Nanobody mutations against the Peptidase M15A C-terminal domain-containing protein

Target, from bacteria: MILKEGVRTLGVSRELIIAFIIVNEVFRYFDYQFVVTSITDSKHSYKSLHYSGNAFDLRTRHIKDSKIIETIVNVIKERLGKDYDVVLEPDHIHIEYQPVF

Starting nanobody (both chains numbered sequentially, with no antibody numbering scheme): QVQLQESGGGLVQAGGSLRLSCAASGRTLSIGLVGWFRQAPGKEREFVATVKWATGTTVYADFVKGRFTLSRDNAKNMVYLQMNSLKPEDTAVYYCGASTSLFIVTSARDYDYWGQGTQVTVSS

Modelled complex:
């Protein structure tokens, strides 16, 4: 796991650390570098009902095969379970801890 | 669920070759490992070789160095073990195993699904 320059980890939840471990295992399986590009601890402004402070973005631009990206997303969703949102965006994957009550 | 079926075992003279096949079926074979283990009478199940199903990356036990080649064909859901330069000590039941592990694992306890096994007998 690599953190992009300027990414801070202070205040990262335990649930986000679990996600880092699982995502790192998936990326290692595919022989790709796992790069965290941002970590957020604030409310989302996009009409999200997610808990703030429990999200991160990871880089996808170094993965040229979109089928591999799609497989990575699906495996991450399966391994993390329903308490995490995994969203594929054009240039990153967004992962957020959002438990269902 | 993954179902595994081995084939291709038999009797061969020392120095000969066999090709083992493992047919895989089920919904969970998109990722993880498929590998070969062997068990001689009175011995524990021994790691032979494994492959990352999605990438084709292979790992071999030290004793097979250069003699066996593991390959897979995702389109046919097949894994193959080409065994060359066979020795009497290669005599065993060969098992195909599958694991959901994202790490390379070489212990039989880390494989969750198994075939019935195929007998390989190498005569001197």
């Amino acid at each position: 796991m690599i953190l992009k320059e300027g990414v801070r980890t202070l205040g990262v939840s335990r649930e986000l650390i679990i996600a880092f471990i699982i995502v790192n295992e998936v990326f290692r399986y595919f022989d790709y570098q796992f790069v965290v590009t941002s970590i957020t601890d604030s409310k989302h402004s996009y009409k999200s009902l997610h808990y703030s402070g429990n999200a991160f973005d990871l880089r996808t631009r170094h993965i040229k095969d979109s089928k591999i990206i799609e497989t990575i997303v699906n495996v991450i969703k399966e391994r993390l379970g329903k308490d995490y949102d995994v969203v594929l965006e054009p240039d990153h994957i967004h992962i957020e801890y959002q438990p269902v009550f | 669920q993954v179902q595994l079926q081995e084939s291709g075992g038999g009797l061969v003279q020392a120095g000969g070759s066999l090709r083992l096949s493992c047919a895989a079926s089920g919904r969970t074979l998109s990722i993880g490992l498929v590998g070969w283990f062997r068990q001689a009478p009175g011995k524990e199940r021994e790691f032979v070789a494994t492959v990352k199903w999605a990438t084709g990356t292979t790992v071999y036990a030290d004793f097979v160095k250069g003699r066996f080649t593991l390959s897979r064909d995702n389109a046919k859901n097949m894994v193959y073990l080409q065994m060359n330069s066979l020795k009497p000590e290669d005599t065993a039941v060969y098992y195909c195993g599958a694991s959901t592990s994202l790490f390379i694992v070489t212990s039989a306890r880390d494989y969750d699904y198994w075939g019935q096994g195929t007998q390989v007998t190498v005569s001197s």

All structures, and all verdicts on whether a mutation helped, hurt or left binding alone, were computed rather than measured.

Trial 1. L102K made predicted binding far weaker than in the starting design. Leu102, in the nanobody's CDR3, had nestled against the target's helical residues Glu25, Val26, Tyr29 and Arg79. With lysine, no reliable bound structure emerged. A charged tip probably suited this partly nonpolar site poorly, especially near Arg79.

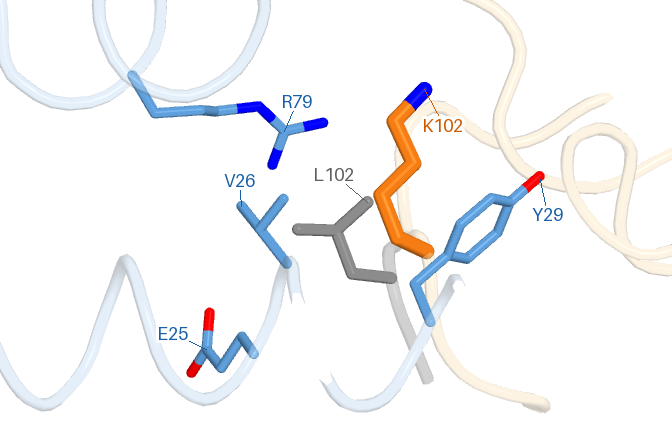
L102K overlaid on the earlier pose by target Glu25, Val26, Tyr29 and Arg79, with the old side chain gray, the new orange and the target blue. Only one of the repeated predictions is pictured each time, with dashes for its possible hydrogen bonds; the description keeps to bonds found in a majority of the models.

Trial 2. K52S+T100I+S101T+L102K also gave far weaker predicted binding. In CDR2, Lys52 had lain against target Tyr29, hydrogen-bonded to its backbone and formed a salt bridge with Asp31. In CDR3, Thr100 had made a backbone hydrogen bond to target Arg79, while Ser101 only grazed Tyr29. The variant could not be placed with confidence. L102K had done as much alone, so little could be learned about the other mutations.

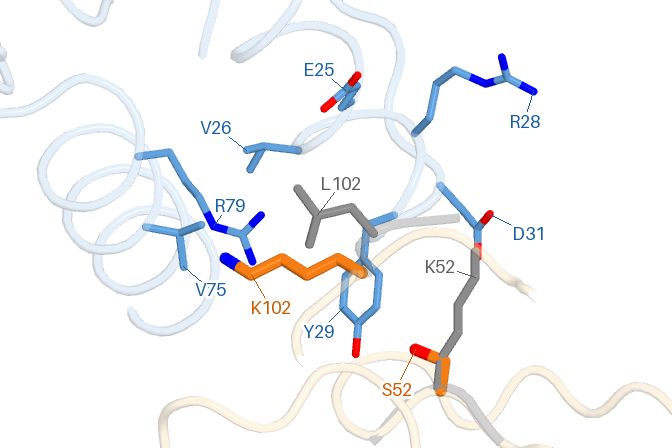
L102K and K52S overlaid on the earlier pose, near target Tyr29, Asp31 and Arg79.

Trial 3. With K52W, predicted binding was much weaker, and the model settled on no convincing complex. Tryptophan's rigid, uncharged ring presumably could not stand in for the slender lysine that reached both the target's Tyr29 backbone and Asp31.

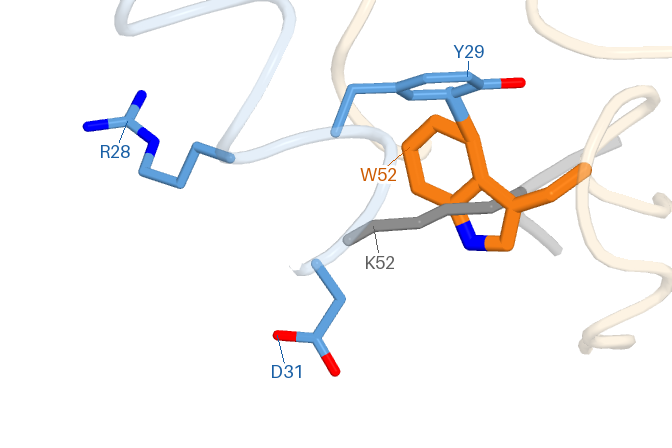
K52W beside target Arg28, Tyr29 and Asp31.

Trial 4. G32I strengthened predicted binding and became the running best. This CDR1 position kept its backbone hydrogen bond to target Tyr29 and now laid a side chain against that residue too. The added nonpolar contact may have outweighed a loss next door, where the nanobody's Ile31 stopped touching target Tyr29 and Val75.

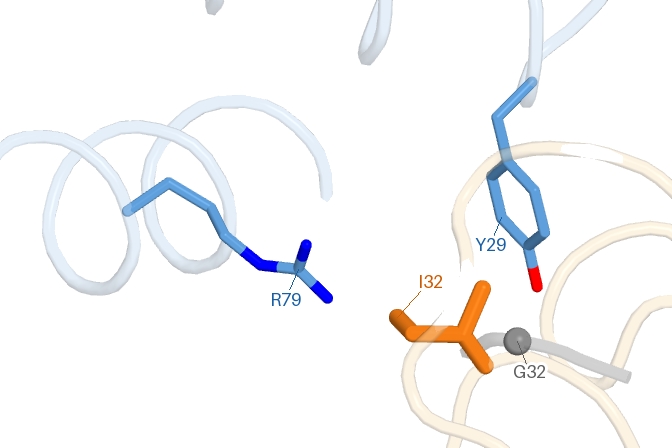
G32I with target Tyr29 and Arg79.

Trial 5. T55I made predicted binding stronger again and joined G32I in the running best. Both the old and new CDR2 side chains rested on target Phe30. Replacing threonine's hydroxyl with hydrocarbon likely gave that aromatic ring a better partner.

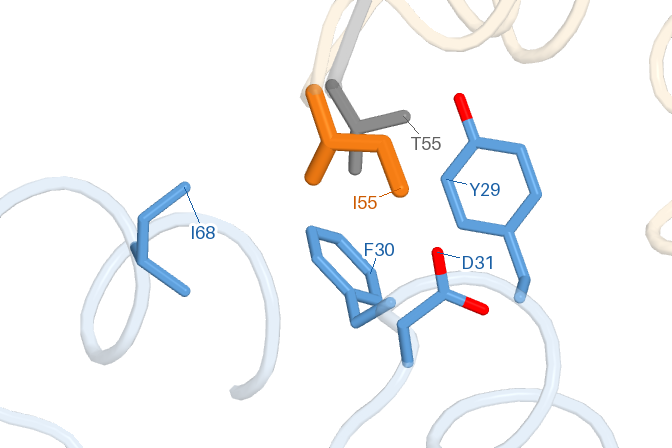
T55I near target Tyr29, Phe30, Asp31 and Ile68.

Trial 6. F103S left predicted binding about the same and was not kept. Phe103 in CDR3 had leaned on target Glu25, whereas serine made no lasting contact. An aromatic ring against an acidic side chain had apparently contributed little.

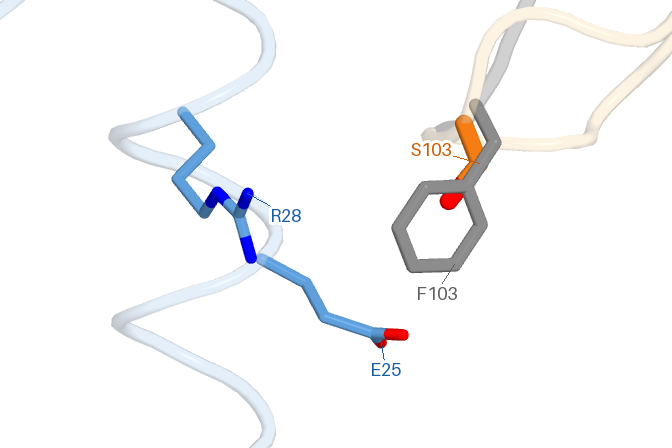
F103S near target Glu25 and Arg28.

Trial 7. G56S weakened predicted binding sharply. Neither residue at this CDR2 position touched the target consistently, so the contacts offered no explanation. Glycine may have allowed a backbone turn that positioned the preceding residues.

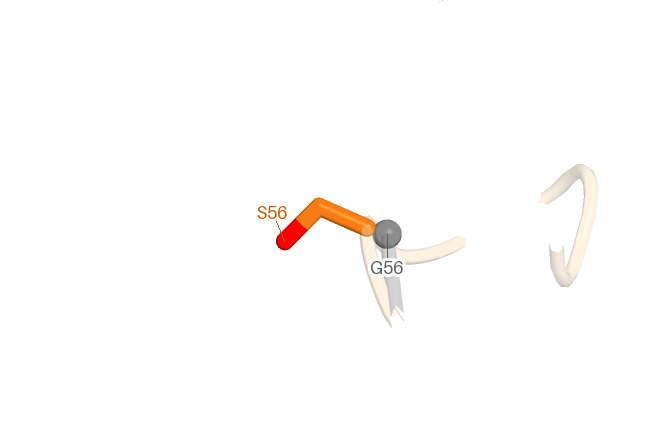
G56S, with no target residue close enough to draw.

Trial 8. S107R made no real difference to predicted binding, and the running best stood. This CDR3 position had no persistent target contact before or after, so the added charge seemed to find no partner.

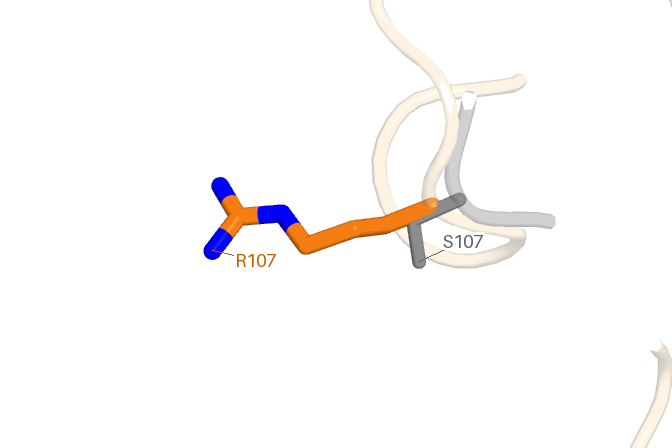
S107R, with no target residue in range.

Trial 9. Predicted binding was far weaker with L102A, which yielded no trustworthy pose. Alanine was nonpolar but probably too short to fill leucine's place among target Glu25, Val26, Tyr29 and Arg79. The site seemed to need bulk as well as the right chemistry.

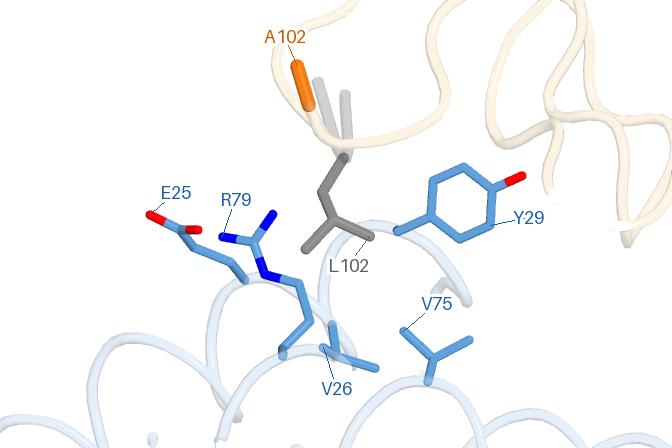
L102A among target Glu25, Val26, Tyr29, Val75 and Arg79.

Trial 10. R27Q+L29Y+I32A+I55E gave weaker predicted binding than the running best. In CDR1, Gln27 lost the salt bridge that Arg27 had made with target Glu78, though the nanobody's new Tyr29 touched Glu78 where Leu29 had been unengaged. Ala32 kept its backbone bond and packing with target Tyr29 but missed Val75, which Ile32 had reached in the running best. Glu55 put a charge against target Tyr29 and Phe30. Elsewhere, the nanobody's Ser30 gained a backbone hydrogen bond to Arg79, and Lys52 lost its salt bridge to Asp31. The lost charge pairs and the acid beside aromatic rings were plausible costs, but none was tested alone.

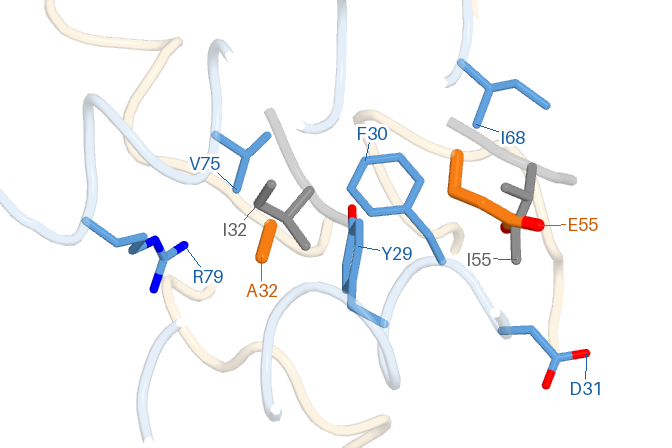
I55E and I32A near target Tyr29, Phe30, Val75 and Arg79.

Trial 11. L102D made predicted binding far weaker, leaving the complex unresolved. Although target Arg79 was nearby, a short carboxylate likely could not replace leucine's packing on Val26 and Tyr29, and Glu25 may have repelled it.

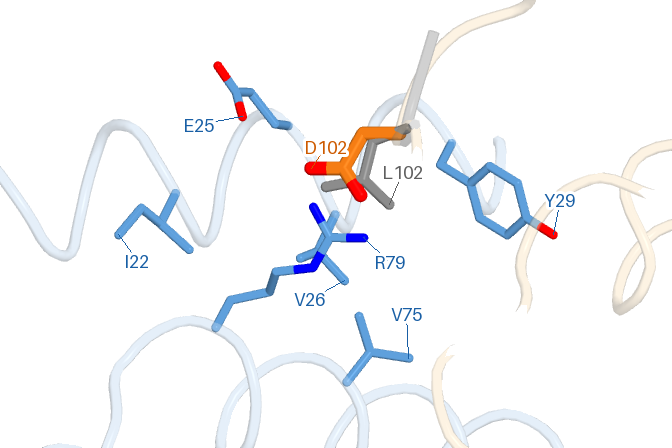
L102D overlaid on the earlier pose, among target Glu25, Val26, Tyr29 and Arg79.

Trial 12. K52R led to much weaker predicted binding and no dependable pose, despite preserving the positive charge. Arginine's broad, flat end perhaps did not fit where lysine's compact amine met the target's Tyr29 backbone and Asp31.

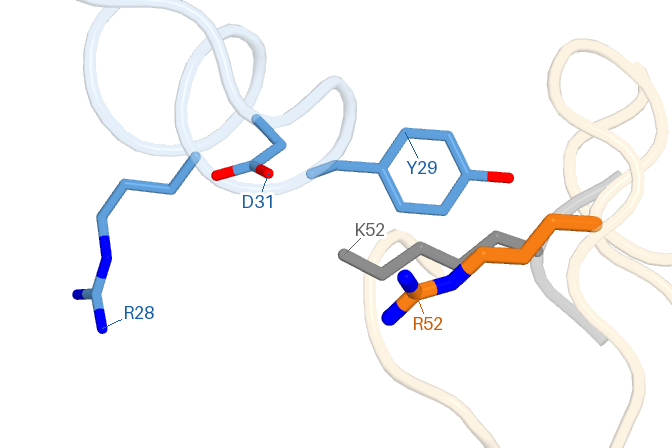
K52R beside target Arg28, Tyr29 and Asp31.

Trial 13. K52W+A54V+L102Y+F103Y left predicted binding far weaker, with no credible bound arrangement. Besides the contacts of Lys52, Leu102 and Phe103, it altered Ala54 in CDR2, which had touched target Tyr29 and Phe30 and bonded to Tyr29 through its backbone. K52W had already caused a comparable loss alone, obscuring any effect of the rest.

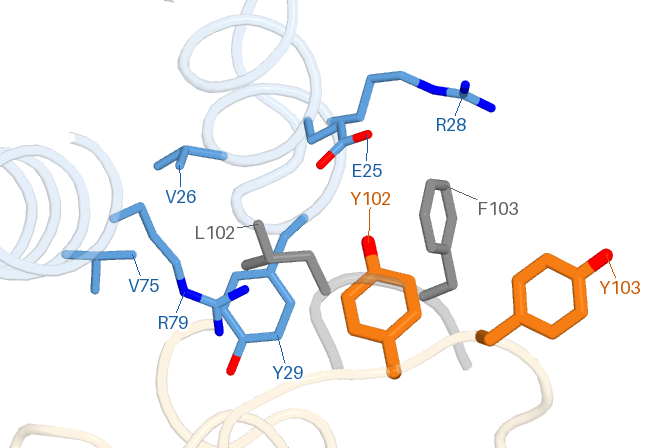
L102Y and F103Y overlaid on the earlier pose, near target Glu25, Val26, Tyr29 and Arg79.

Trial 14. For I32T+A54I+T100Y+L102N, predicted binding was again far weaker, and the nanobody's placement was uncertain. Positions 32 and 54 had both contacted target Tyr29, and positions 100 and 102 had contacted Arg79. Swapping Leu102 for polar asparagine was a likely cause, given the earlier results there, but it was not isolated.

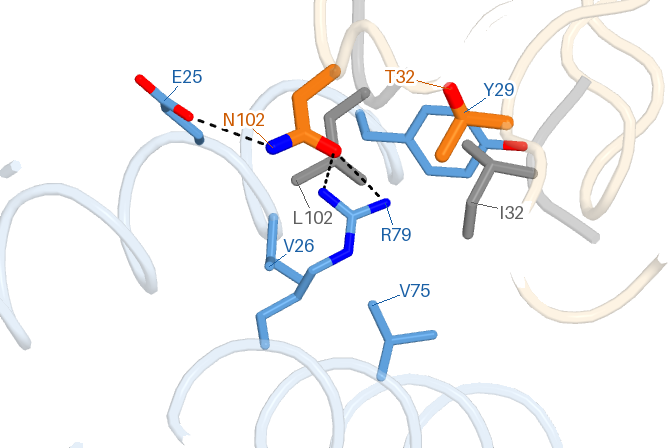
L102N and I32T with target Glu25, Val26, Tyr29, Val75 and Arg79.

Trial 15. K52M produced far weaker predicted binding and no well-defined complex. Methionine resembled lysine in shape but lacked the amine that bonded to the target's Tyr29 backbone and Asp31. Together with the tryptophan and arginine results, this suggested that both lysine's shape and its tip mattered.

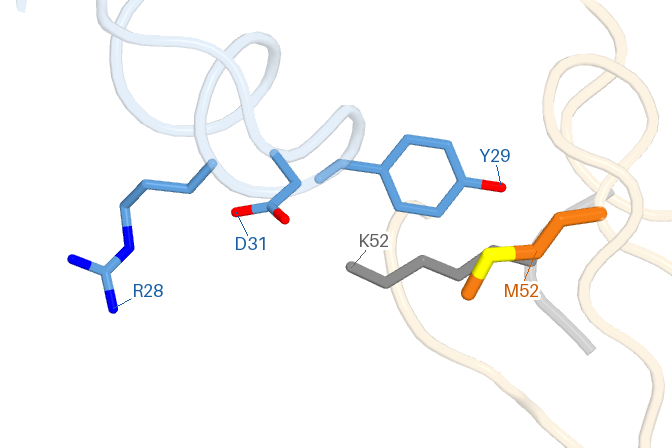
K52M beside target Arg28, Tyr29 and Asp31.

Trial 16. Predicted binding held steady with L33I, which was not carried forward. Both isomers at this CDR1 position only brushed target Tyr29, so moving the branch point presumably changed little.

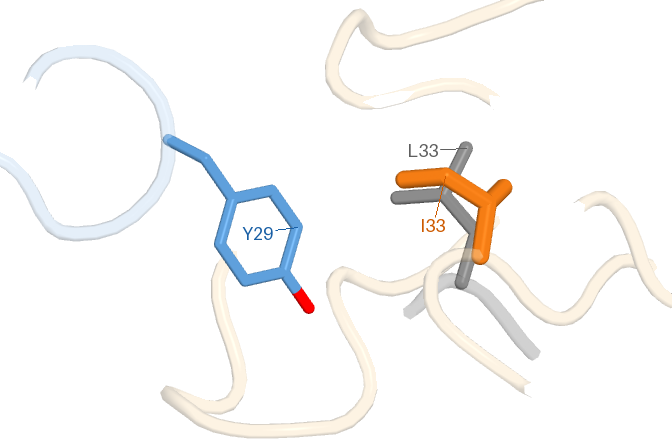
L33I near target Tyr29.

Trial 17. I32G+A54Y+F103R+A108L made predicted binding stronger and became the running best. Tyr54 kept alanine's contacts with target Tyr29 and Phe30 and extended to Thr71 and Val75. Position 32, back to glycine, gave up its packing on Tyr29 and Val75 but retained its backbone bond to Tyr29. Arg103 formed a salt bridge with target Glu25, where phenylalanine had merely rested. Leu108 in CDR3, like the alanine before it, stayed clear of the interface. The nanobody's Leu29 also gained contact with Glu78 and Ser30 a backbone bond to Arg79, while Lys52 lost its salt bridge to Asp31. Tyr54's wider reach and the new charge pair plausibly explained the gain, though neither was tested separately.

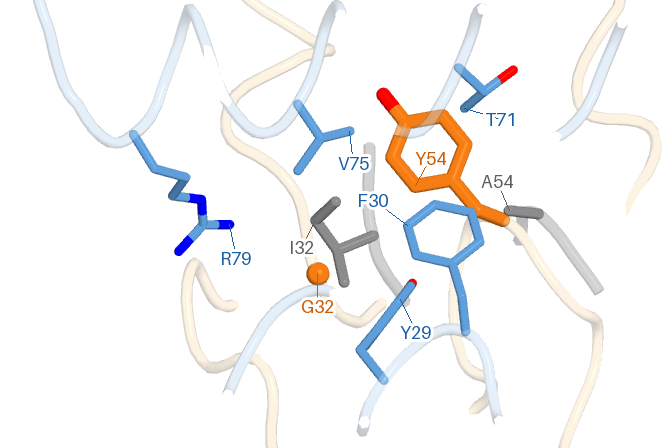
A54Y and I32G with target Tyr29, Phe30, Thr71, Val75 and Arg79.

The best design overall was that of trial 17, carrying A54Y+T55I+F103R+A108L relative to the start. Its predicted binding was far stronger than the starting nanobody's, and its interface was modelled with moderate confidence.

Final nanobody: QVQLQESGGGLVQAGGSLRLSCAASGRTLSIGLVGWFRQAPGKEREFVATVKWYIGTTVYADFVKGRFTLSRDNAKNMVYLQMNSLKPEDTAVYYCGASTSLRIVTSLRDYDYWGQGTQVTVSS

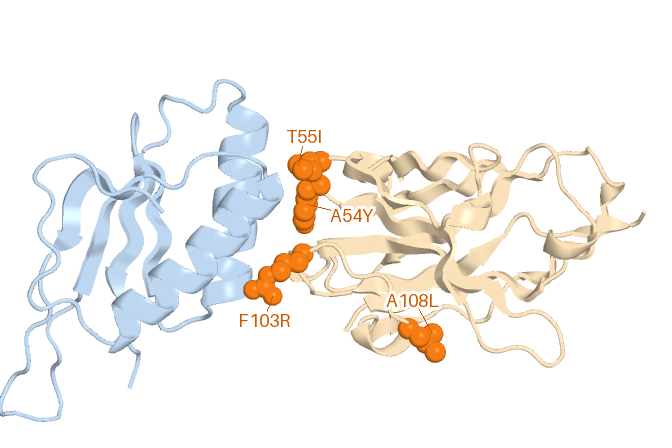
The final complex, with the target pale blue, the nanobody pale orange and side chains that differ from the start as orange spheres.

The predictions favored a binder built around the target's Tyr29, held by backbone hydrogen bonds from nanobody positions 32, 53 and 54 and flanked by Lys52 and Leu102. Position 102 needed leucine's nonpolar bulk against Glu25, Val26, Tyr29 and Arg79. Position 52 needed lysine, probably for its fit against Tyr29 and its bond to that residue's backbone, since the final design managed without the Asp31 salt bridge.

Around this core, the predictions favored nonpolar isoleucine at 55 against target Phe30. The best design also spread Tyr54 across Tyr29, Phe30, Thr71 and Val75, with position 32 then left as glycine. It paired Arg27 and Arg103 with the target's acidic Glu78 and Glu25, set Leu29 against Asn74 and Glu78, and bonded to Arg79 through the backbones of Ser30 and Thr100. Positions 33, 103 and 107 tolerated the single mutations tried. The changes to avoid, by these predictions, were charged or small side chains at 102, substitutes for Lys52 (even arginine or methionine), and serine in place of Gly56.